# Tuning a minibinder against the flagellin chaperone FliS

A tryptophan on one of the target's helices, with leucines, isoleucines and alanines nearby, is the landmark of this site. The target is FliS, the flagellin-specific chaperone of Anoxybacillus flavithermus, and the binder is an 87-residue protein with three helices.

Target sequence: MNDEKGSERVDFLTEEVVYKKTSQQLTALLYEGLMESIEEAIASAKKGNYIHANKRLQKANDILRRLGVGLNYDAGIIAHQLDALYNYMAERLIDANMKKDVAMMEEVLMIAKDIATAWNEALKKQPTTNVAAKKAAAYEQFIKTE

Starting binder: MSDEVVDFSSPSLTRAERRAAIRKVIRGLRAGEIEYSEFDPLFKLIEKYYEKLKKENPDLSEEELLRRAKIMAKREIDRLLYGDDEQ

Predicted complex (target, then binder):
């Protein structure tokens, strides 16, 4: 294990796989943070604490922006459709904040919950061993192409 | 039918049409129509910081730039998810 150049390439490839797995988990955490922020905004707005509600809705919109930037639009129309949905949610939260409209916040929260549920179900439906093994095999094949 | 991206804010959409379009996107996500590798918010943030650091520190190695970019990206994500609530 003294081949620093070979070890460096292996470490990069191993790090890329771990990084990809971390990004999948991060997406789920972002959905949880999004839902939590909207829930906190709703609770604050119901108590008349609009300064806190505004702060929480800004955080929710920052999360939505991060989710949208993280999409790979080369994946096709579905990625563009999801980005359009994120933008709609952000616009609705901005409008809800300006109007102090809890019902609008609750509408966006329901969409966020549906997205989070769908994401988590999609992660469970892919056979982790088969999908991960297939992707790892394809990745090793790509490396060995020459 | 149409495979065009829906503008959910369009005033020409009825409420029922908007709800149906939203459900269609969610159904596609549930079915795995977007692969995991296409959902990469951390990598995109690392790229952002990498380019910023490269511009500001042209003499650093690519490995050191990437290492610093990863630290900055994780720090921003942690702040976004767990950062201080201003009281």
């Amino acid at each position: 294990m003294n081949d620093e150049k070979g070890s460096e390439r292996v470490d990069f490839l191993t790090e890329e796989v771990v990084y990809k797995k971390t990004s999948q988990q991060l997406t789920a955490l972002l959905y949880e943070g999004l839902m939590e922020s909207i829930e906190e905004a709703i609770a604050s707005a119901k108590k008349g604490n609009y300064i806190h509600a505004n702060k929480r809705l800004q955080k929710a919109n920052d999360i939505l922006r991060r989710l949208g930037v993280g999409l790979n639009y080369d994946a096709g129309i579905i990625a563009h459709q999801l980005d359009a949905l994120y933008n709609y949610m952000a616009e609705r939260l901005i409008d809800a904040n300006m109007k102090k409209d809890v019902a609008m916040m609750e509408e966006v929260l329901m969409i966020a919950k549906d997205i989070a549920t769908a994401w988590n179900e999609a992660l469970k439906k892919q056979p982790t061993t088969n999908v991960a093994a297939k992707k790892a095999a394809a990745y090793e094949q790509f490396i060995k192409t020459e | 039918m149409s495979d065009e991206v829906v503008d959910f804010s369009s005033p020409s959409l009825t409420r029922a049409e908007r709800r149906a379009a939203i459900r269609k996107v969610i159904r596609g996500l549930r079915a795995g129509e977007i692969e995991y590798s296409e959902f990469d918010p951390l990598f995109k943030l690392i790229e952002k910081y990498y380019e910023k650091l490269k511009k500001e520190n042209p003499d650093l190695s690519e490995e050191e730039l990437l290492r610093r970019a990863k630290i900055m990206a994780k720090r921003e994500i942690d702040r976004l998810l767990y950062g201080d609530d201003e009281q």

All structures here are computed, and every effect rests on a model's assessment of the interface, with nothing measured. Substitutions are always in the binder, and each variant is built on and compared with the reference, the best design so far.

## 1. E76P/D85L

Binder E76, in helix 3, grazes target R66, while loop residue D85 has no steady partner. The pair is predicted to be tolerated, without gain, and is not kept. In a shifted pose, L85 rests against target K59 and P76 makes no lasting contact. Proline usually strains a helix, but no net cost shows here.

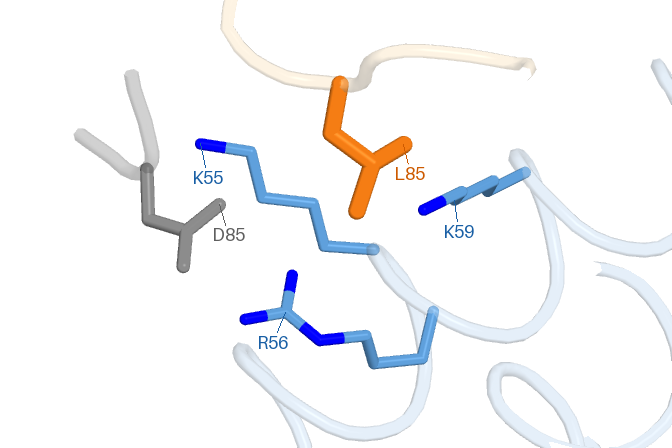
D85L near target K55, R56 and K59, with the old binder overlaid on the new pose (old side chain gray, new orange, target residues blue). The close-ups each come from a single predicted structure, whose polar contacts are dashed; a bond that most other predictions lack is treated as absent in the text.

## 2. L29K/E63A

L29, in binder helix 1, sits against target I115, A118 and W119; E63, in helix 3, has no regular contact. Predicted affinity falls sharply, and the reference stands. K29 keeps those neighbours and hydrogen-bonds to target Y31. Burying a charge probably costs more than that bond repays, although this variant does not isolate L29K.

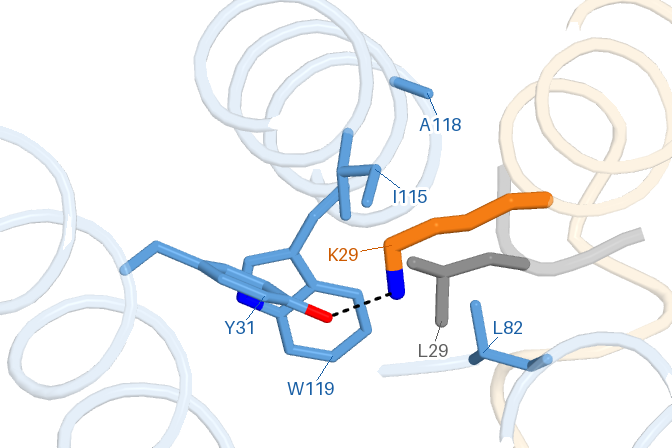
L29K among target Y31, L82, I115, A118 and W119.

## 3. V5L

V5, in the binder's opening loop, lies against target I77, H80 and Q81. The variant ranks about level, so valine stays. Leucine touches the same three residues, apparently finding no use for its extra carbon.

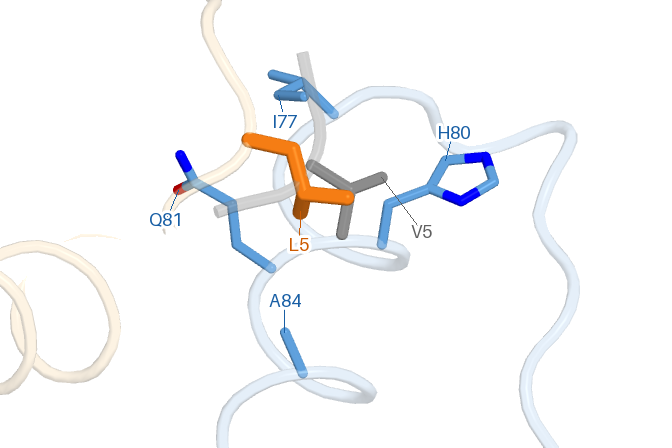
V5L beside target I77, H80, Q81 and A84.

## 4. D85Q/E86W

In the binder's tail, D85 has no steady partner and E86 only brushes target H52 and K55. Predicted binding is essentially unchanged, and neither substitution is retained. The pose moves, but neither new residue settles on the target, so even tryptophan's large surface seems to go unused.

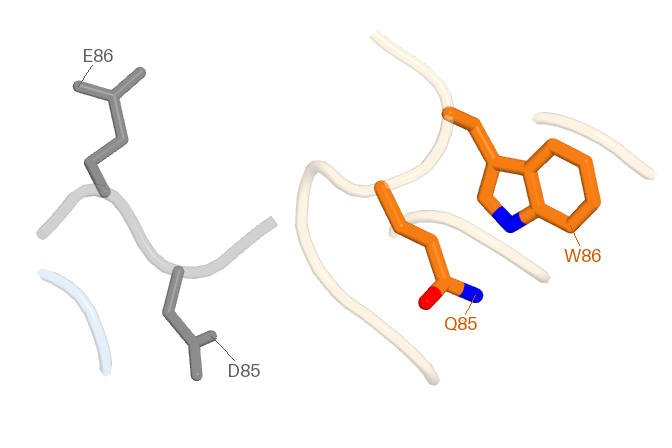
D85Q/E86W, with the old binder overlaid on the new pose and no target residue near enough to draw.

## 5. F8V/L80I

Binder loop residue F8 covers target A84, L85 and Y88, while L80, in helix 3, meets target D62, I63 and R66. This pair is predicted to destabilize the complex and is dropped. As the pose shifts, V8 retains only target L85, and I80 only target I63. Thinner packing at either site could be responsible.

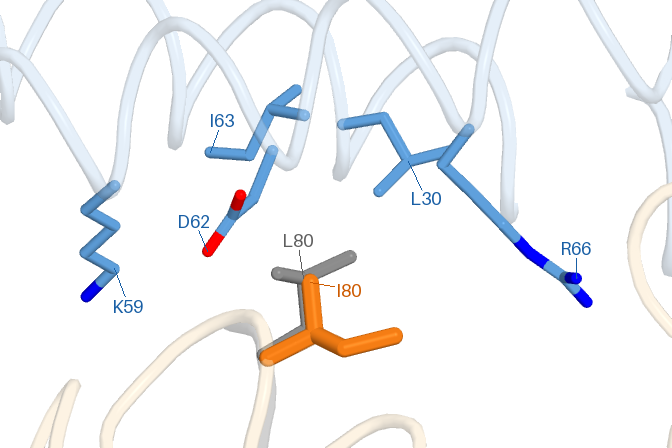
L80I with target L30, K59, D62, I63 and R66.

## 6. F39L/F43Y

F39, in the binder's central loop, contacts target T27, L71, L82 and W119; F43, in helix 2, contacts target Y19. The ranking hardly moves, leaving the reference in place. L39 still reaches target L71 and W119, and Y43 keeps target Y19, suggesting that position 39 can manage without a ring.

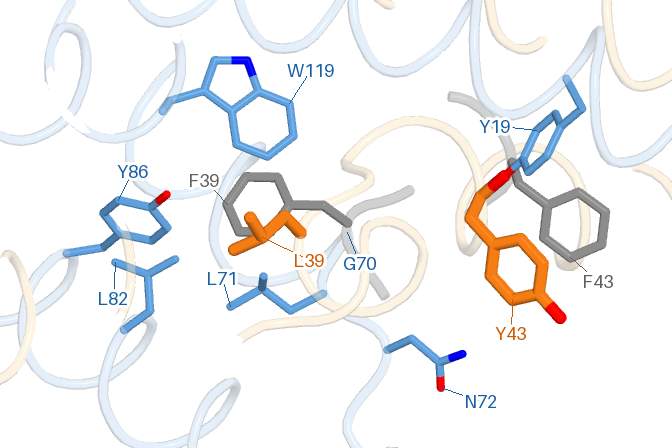
F39L/F43Y with target residues including Y19, L71, L82 and W119.

## 7. D3E

Near the binder's N-terminus, D3 leans on target I77. Glutamate is predicted to be neutral and is not adopted. It only skims that isoleucine, so this contact probably contributes little.

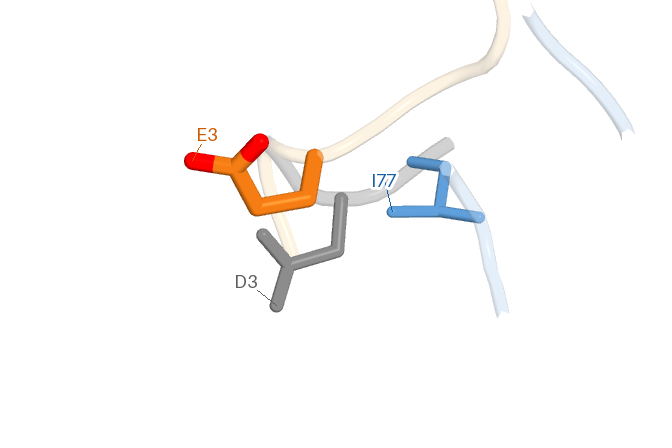
D3E next to target I77.

## 8. E38D

Central-loop residue E38 rests on target N72 and A75, with hydrogen bonds to N72 that include one between backbones. The substitution is predicted to be advantageous, and this variant becomes the reference. D38 makes the same contacts, so they do not explain the gain; a shorter side chain may simply be easier to hold in place.

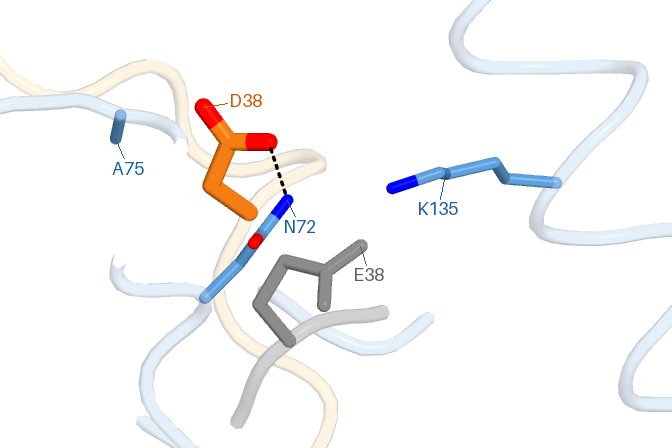
E38D with target N72, A75 and K135.

## 9. D40E

In the new reference, binder D40, just before helix 2, pairs its backbone with that of target G70. The variant is predicted to bind worse and is discarded. E40 has no persistent contact, and the pose shifts, separating binder Y36 from target Q126. With charge unchanged, the extra length is the likely problem.

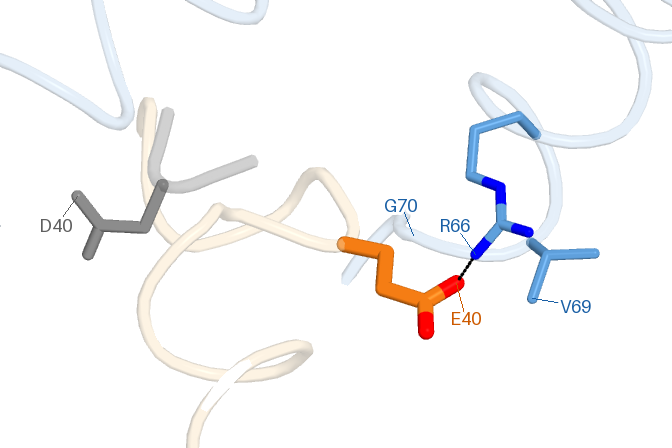
D40E near target R66, V69 and G70, with the old binder overlaid on the new pose.

## 10. L29N

Binder L29 now lies against target A118 and W119. Asparagine is predicted to be severely damaging, so leucine remains. The model cannot place this binder reliably, leaving no contacts to interpret. Together with variant 2, this suggests that the patch disfavors polar side chains, charged or not.

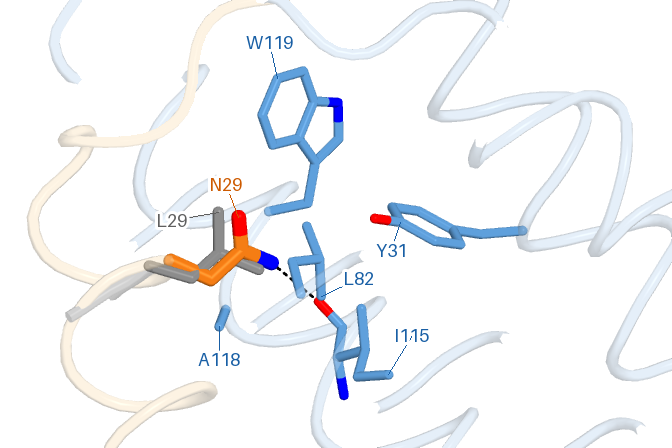
L29N with target Y31, L82, I115, A118 and W119.

## 11. K74R

K74, in binder helix 3, makes glancing contact with target E15. Predicted affinity holds steady, and the reference is unchanged. R74 gains a backbone-mediated hydrogen bond with target Y139, a reminder that an added bond need not improve a design.

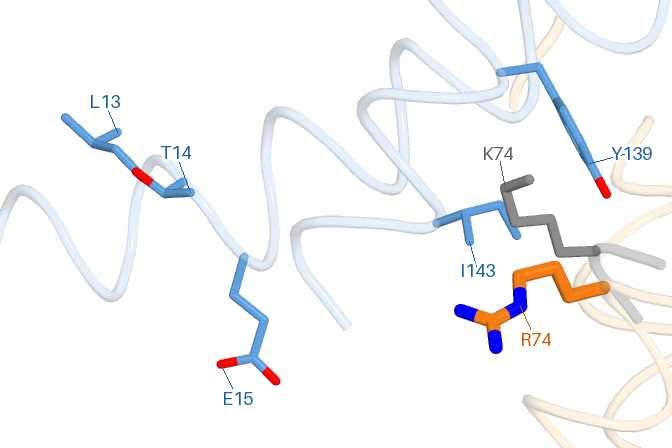
K74R near target L13, T14, E15, Y139 and I143.

## 12. E4D/D40E

Binder loop residue E4 lightly touches target I77 and Q81, and D40 has its backbone bond to target G70. The combination ranks lower and is set aside. D4 behaves much like E4, whereas E40 again loses its hold in a shifted pose. Given variant 9, D40E is the probable cause.

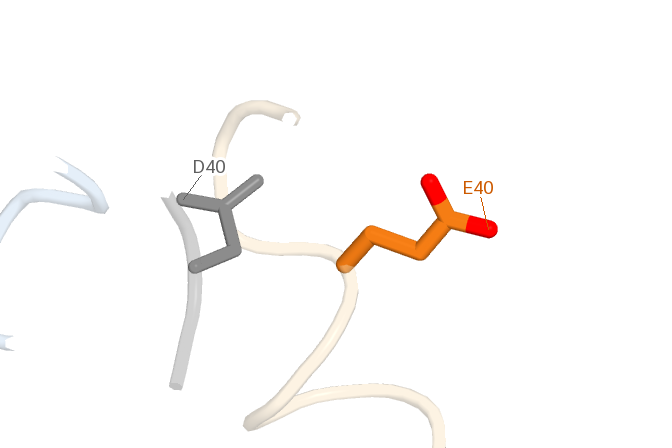
D40E, with the old binder overlaid on the new pose and no target residue within drawing range.

## 13. R18H/I77G

Binder R18, in helix 1, lies on target Y88; binder I77, in helix 3, meets target L26 and R66. Predicted affinity falls, and neither change is kept. H18 preserves its contact, but G77 has none, and the pose shifts. Glycine removes packing and tends to weaken helices, making it the likelier culprit, though it is not tested alone.

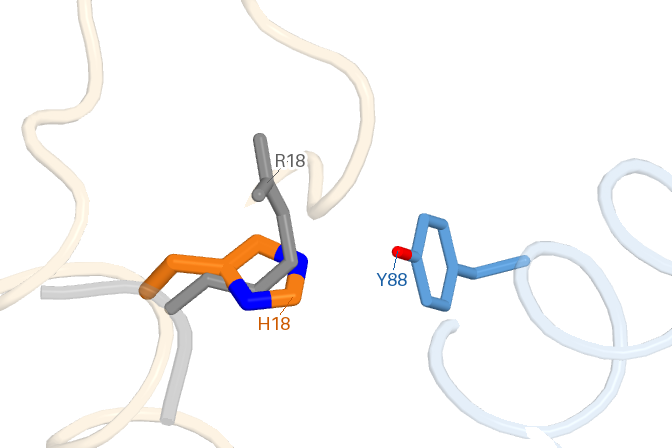
R18H beside target Y88.

## 14. V25T/K74A

V25, in binder helix 1, contacts target Q81, L82 and L85, while K74 just reaches target E15. Together the substitutions are predicted to stabilize the complex, and both enter the reference. T25 keeps only target Q81, and A74 meets target V18. The pose also changes, moving binder L29 from target W119 toward I78 and L82. This reseating may underlie the gain, but neither substitution can be credited separately.

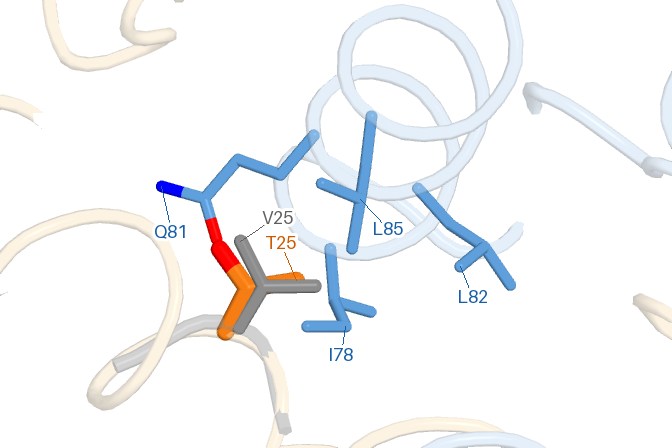
V25T among target I78, Q81, L82 and L85.

## 15. Y36L/F39L

In the central loop, Y36 hydrogen-bonds to target Q24 and touches target W119 and A136; F39 contacts target L82 and W119. The variant ranks higher and becomes the reference. L36 nestles among target Q24, W119, A122, L123 and Q126, with a backbone hydrogen bond to Q126. L39 meets target L71 and A79, and binder L29 returns to target W119.

Two smaller hydrophobic residues plausibly let the loop sit more snugly. F39L brings no gain in variant 6, but its partner and background differ there, so the credit stays with the pair.

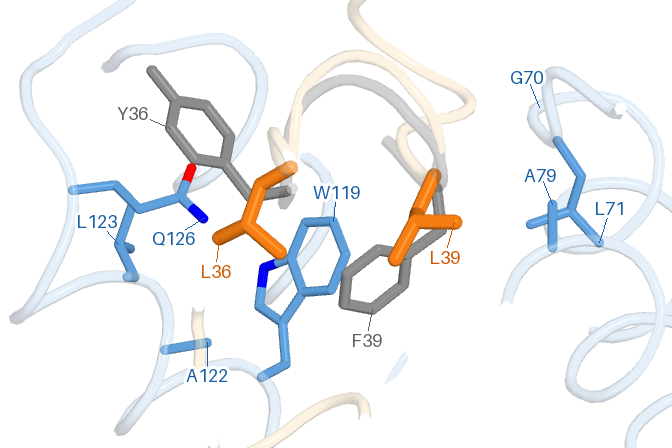
Y36L/F39L with target residues including L71, A79, W119, A122, L123 and Q126.

## 16. E4Q/E35K

Both binder loop glutamates are peripheral: E4 grazes target I77 and Q81, and E35 grazes target Q126, T129 and K134. The pair is predicted to be damaging and is not carried forward. Q4 keeps its light contacts and K35 brushes only target Q126, while target K134 loses its hydrogen bond to binder S37 and salt bridge to binder D38. Repulsion between the lysines is a reasonable explanation, though E4Q may contribute.

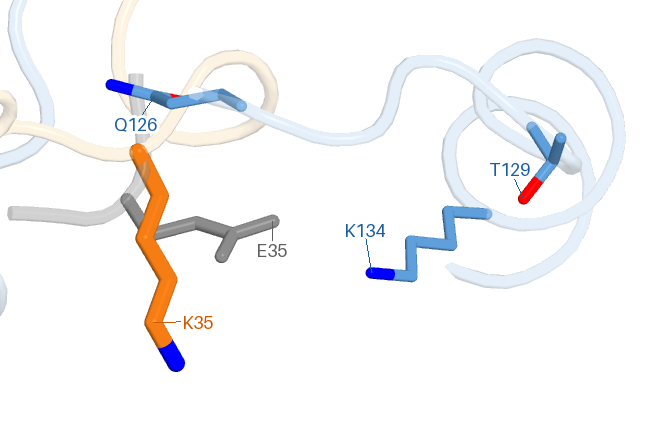
E35K near target Q126, T129 and K134.

## The final design and what FliS wants

Variant 15 is the overall best. It carries V25T/Y36L/E38D/F39L/K74A and ranks far above the start, with a confidently predicted interface.

Final binder: MSDEVVDFSSPSLTRAERRAAIRKTIRGLRAGEIELSDLDPLFKLIEKYYEKLKKENPDLSEEELLRRAKIMAAREIDRLLYGDDEQ

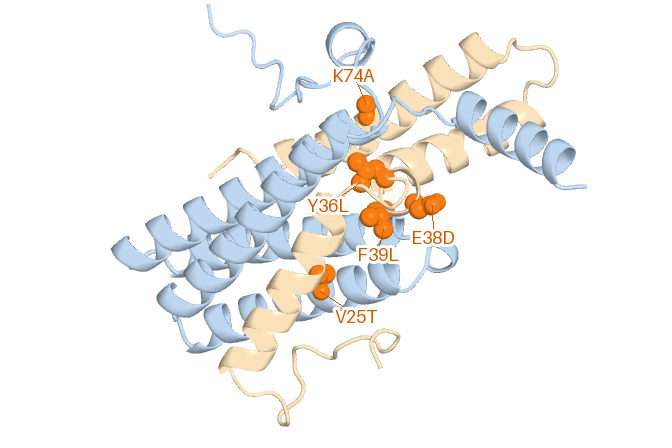
The final complex, with the target pale blue, the binder pale orange and side chains that differ from the start as orange spheres.

The predictions favor hydrophobic side chains around target W119. Binder L29 is the clearest case, supported by the leucine pair at 36 and 39. In the central loop they prefer short acids: D38 bonds to target N72 and K134, while D40 bonds to target S23, Q24, T27 and G70 in the final model.

Farther out, they favor keeping substantial nonpolar residues: binder F8 against target L85 and Y88, and binder I77 and L80 around target R66. The small residues T25 and A74 are favored together. All of this outer evidence comes from paired substitutions.

The models argue against polar residues at binder position 29 and glutamate at 40 and, less certainly, against lysine at 35 or reduced packing at 8, 77 and 80. The substitutions tried at 3, 5, 85 and 86 offer no predicted benefit.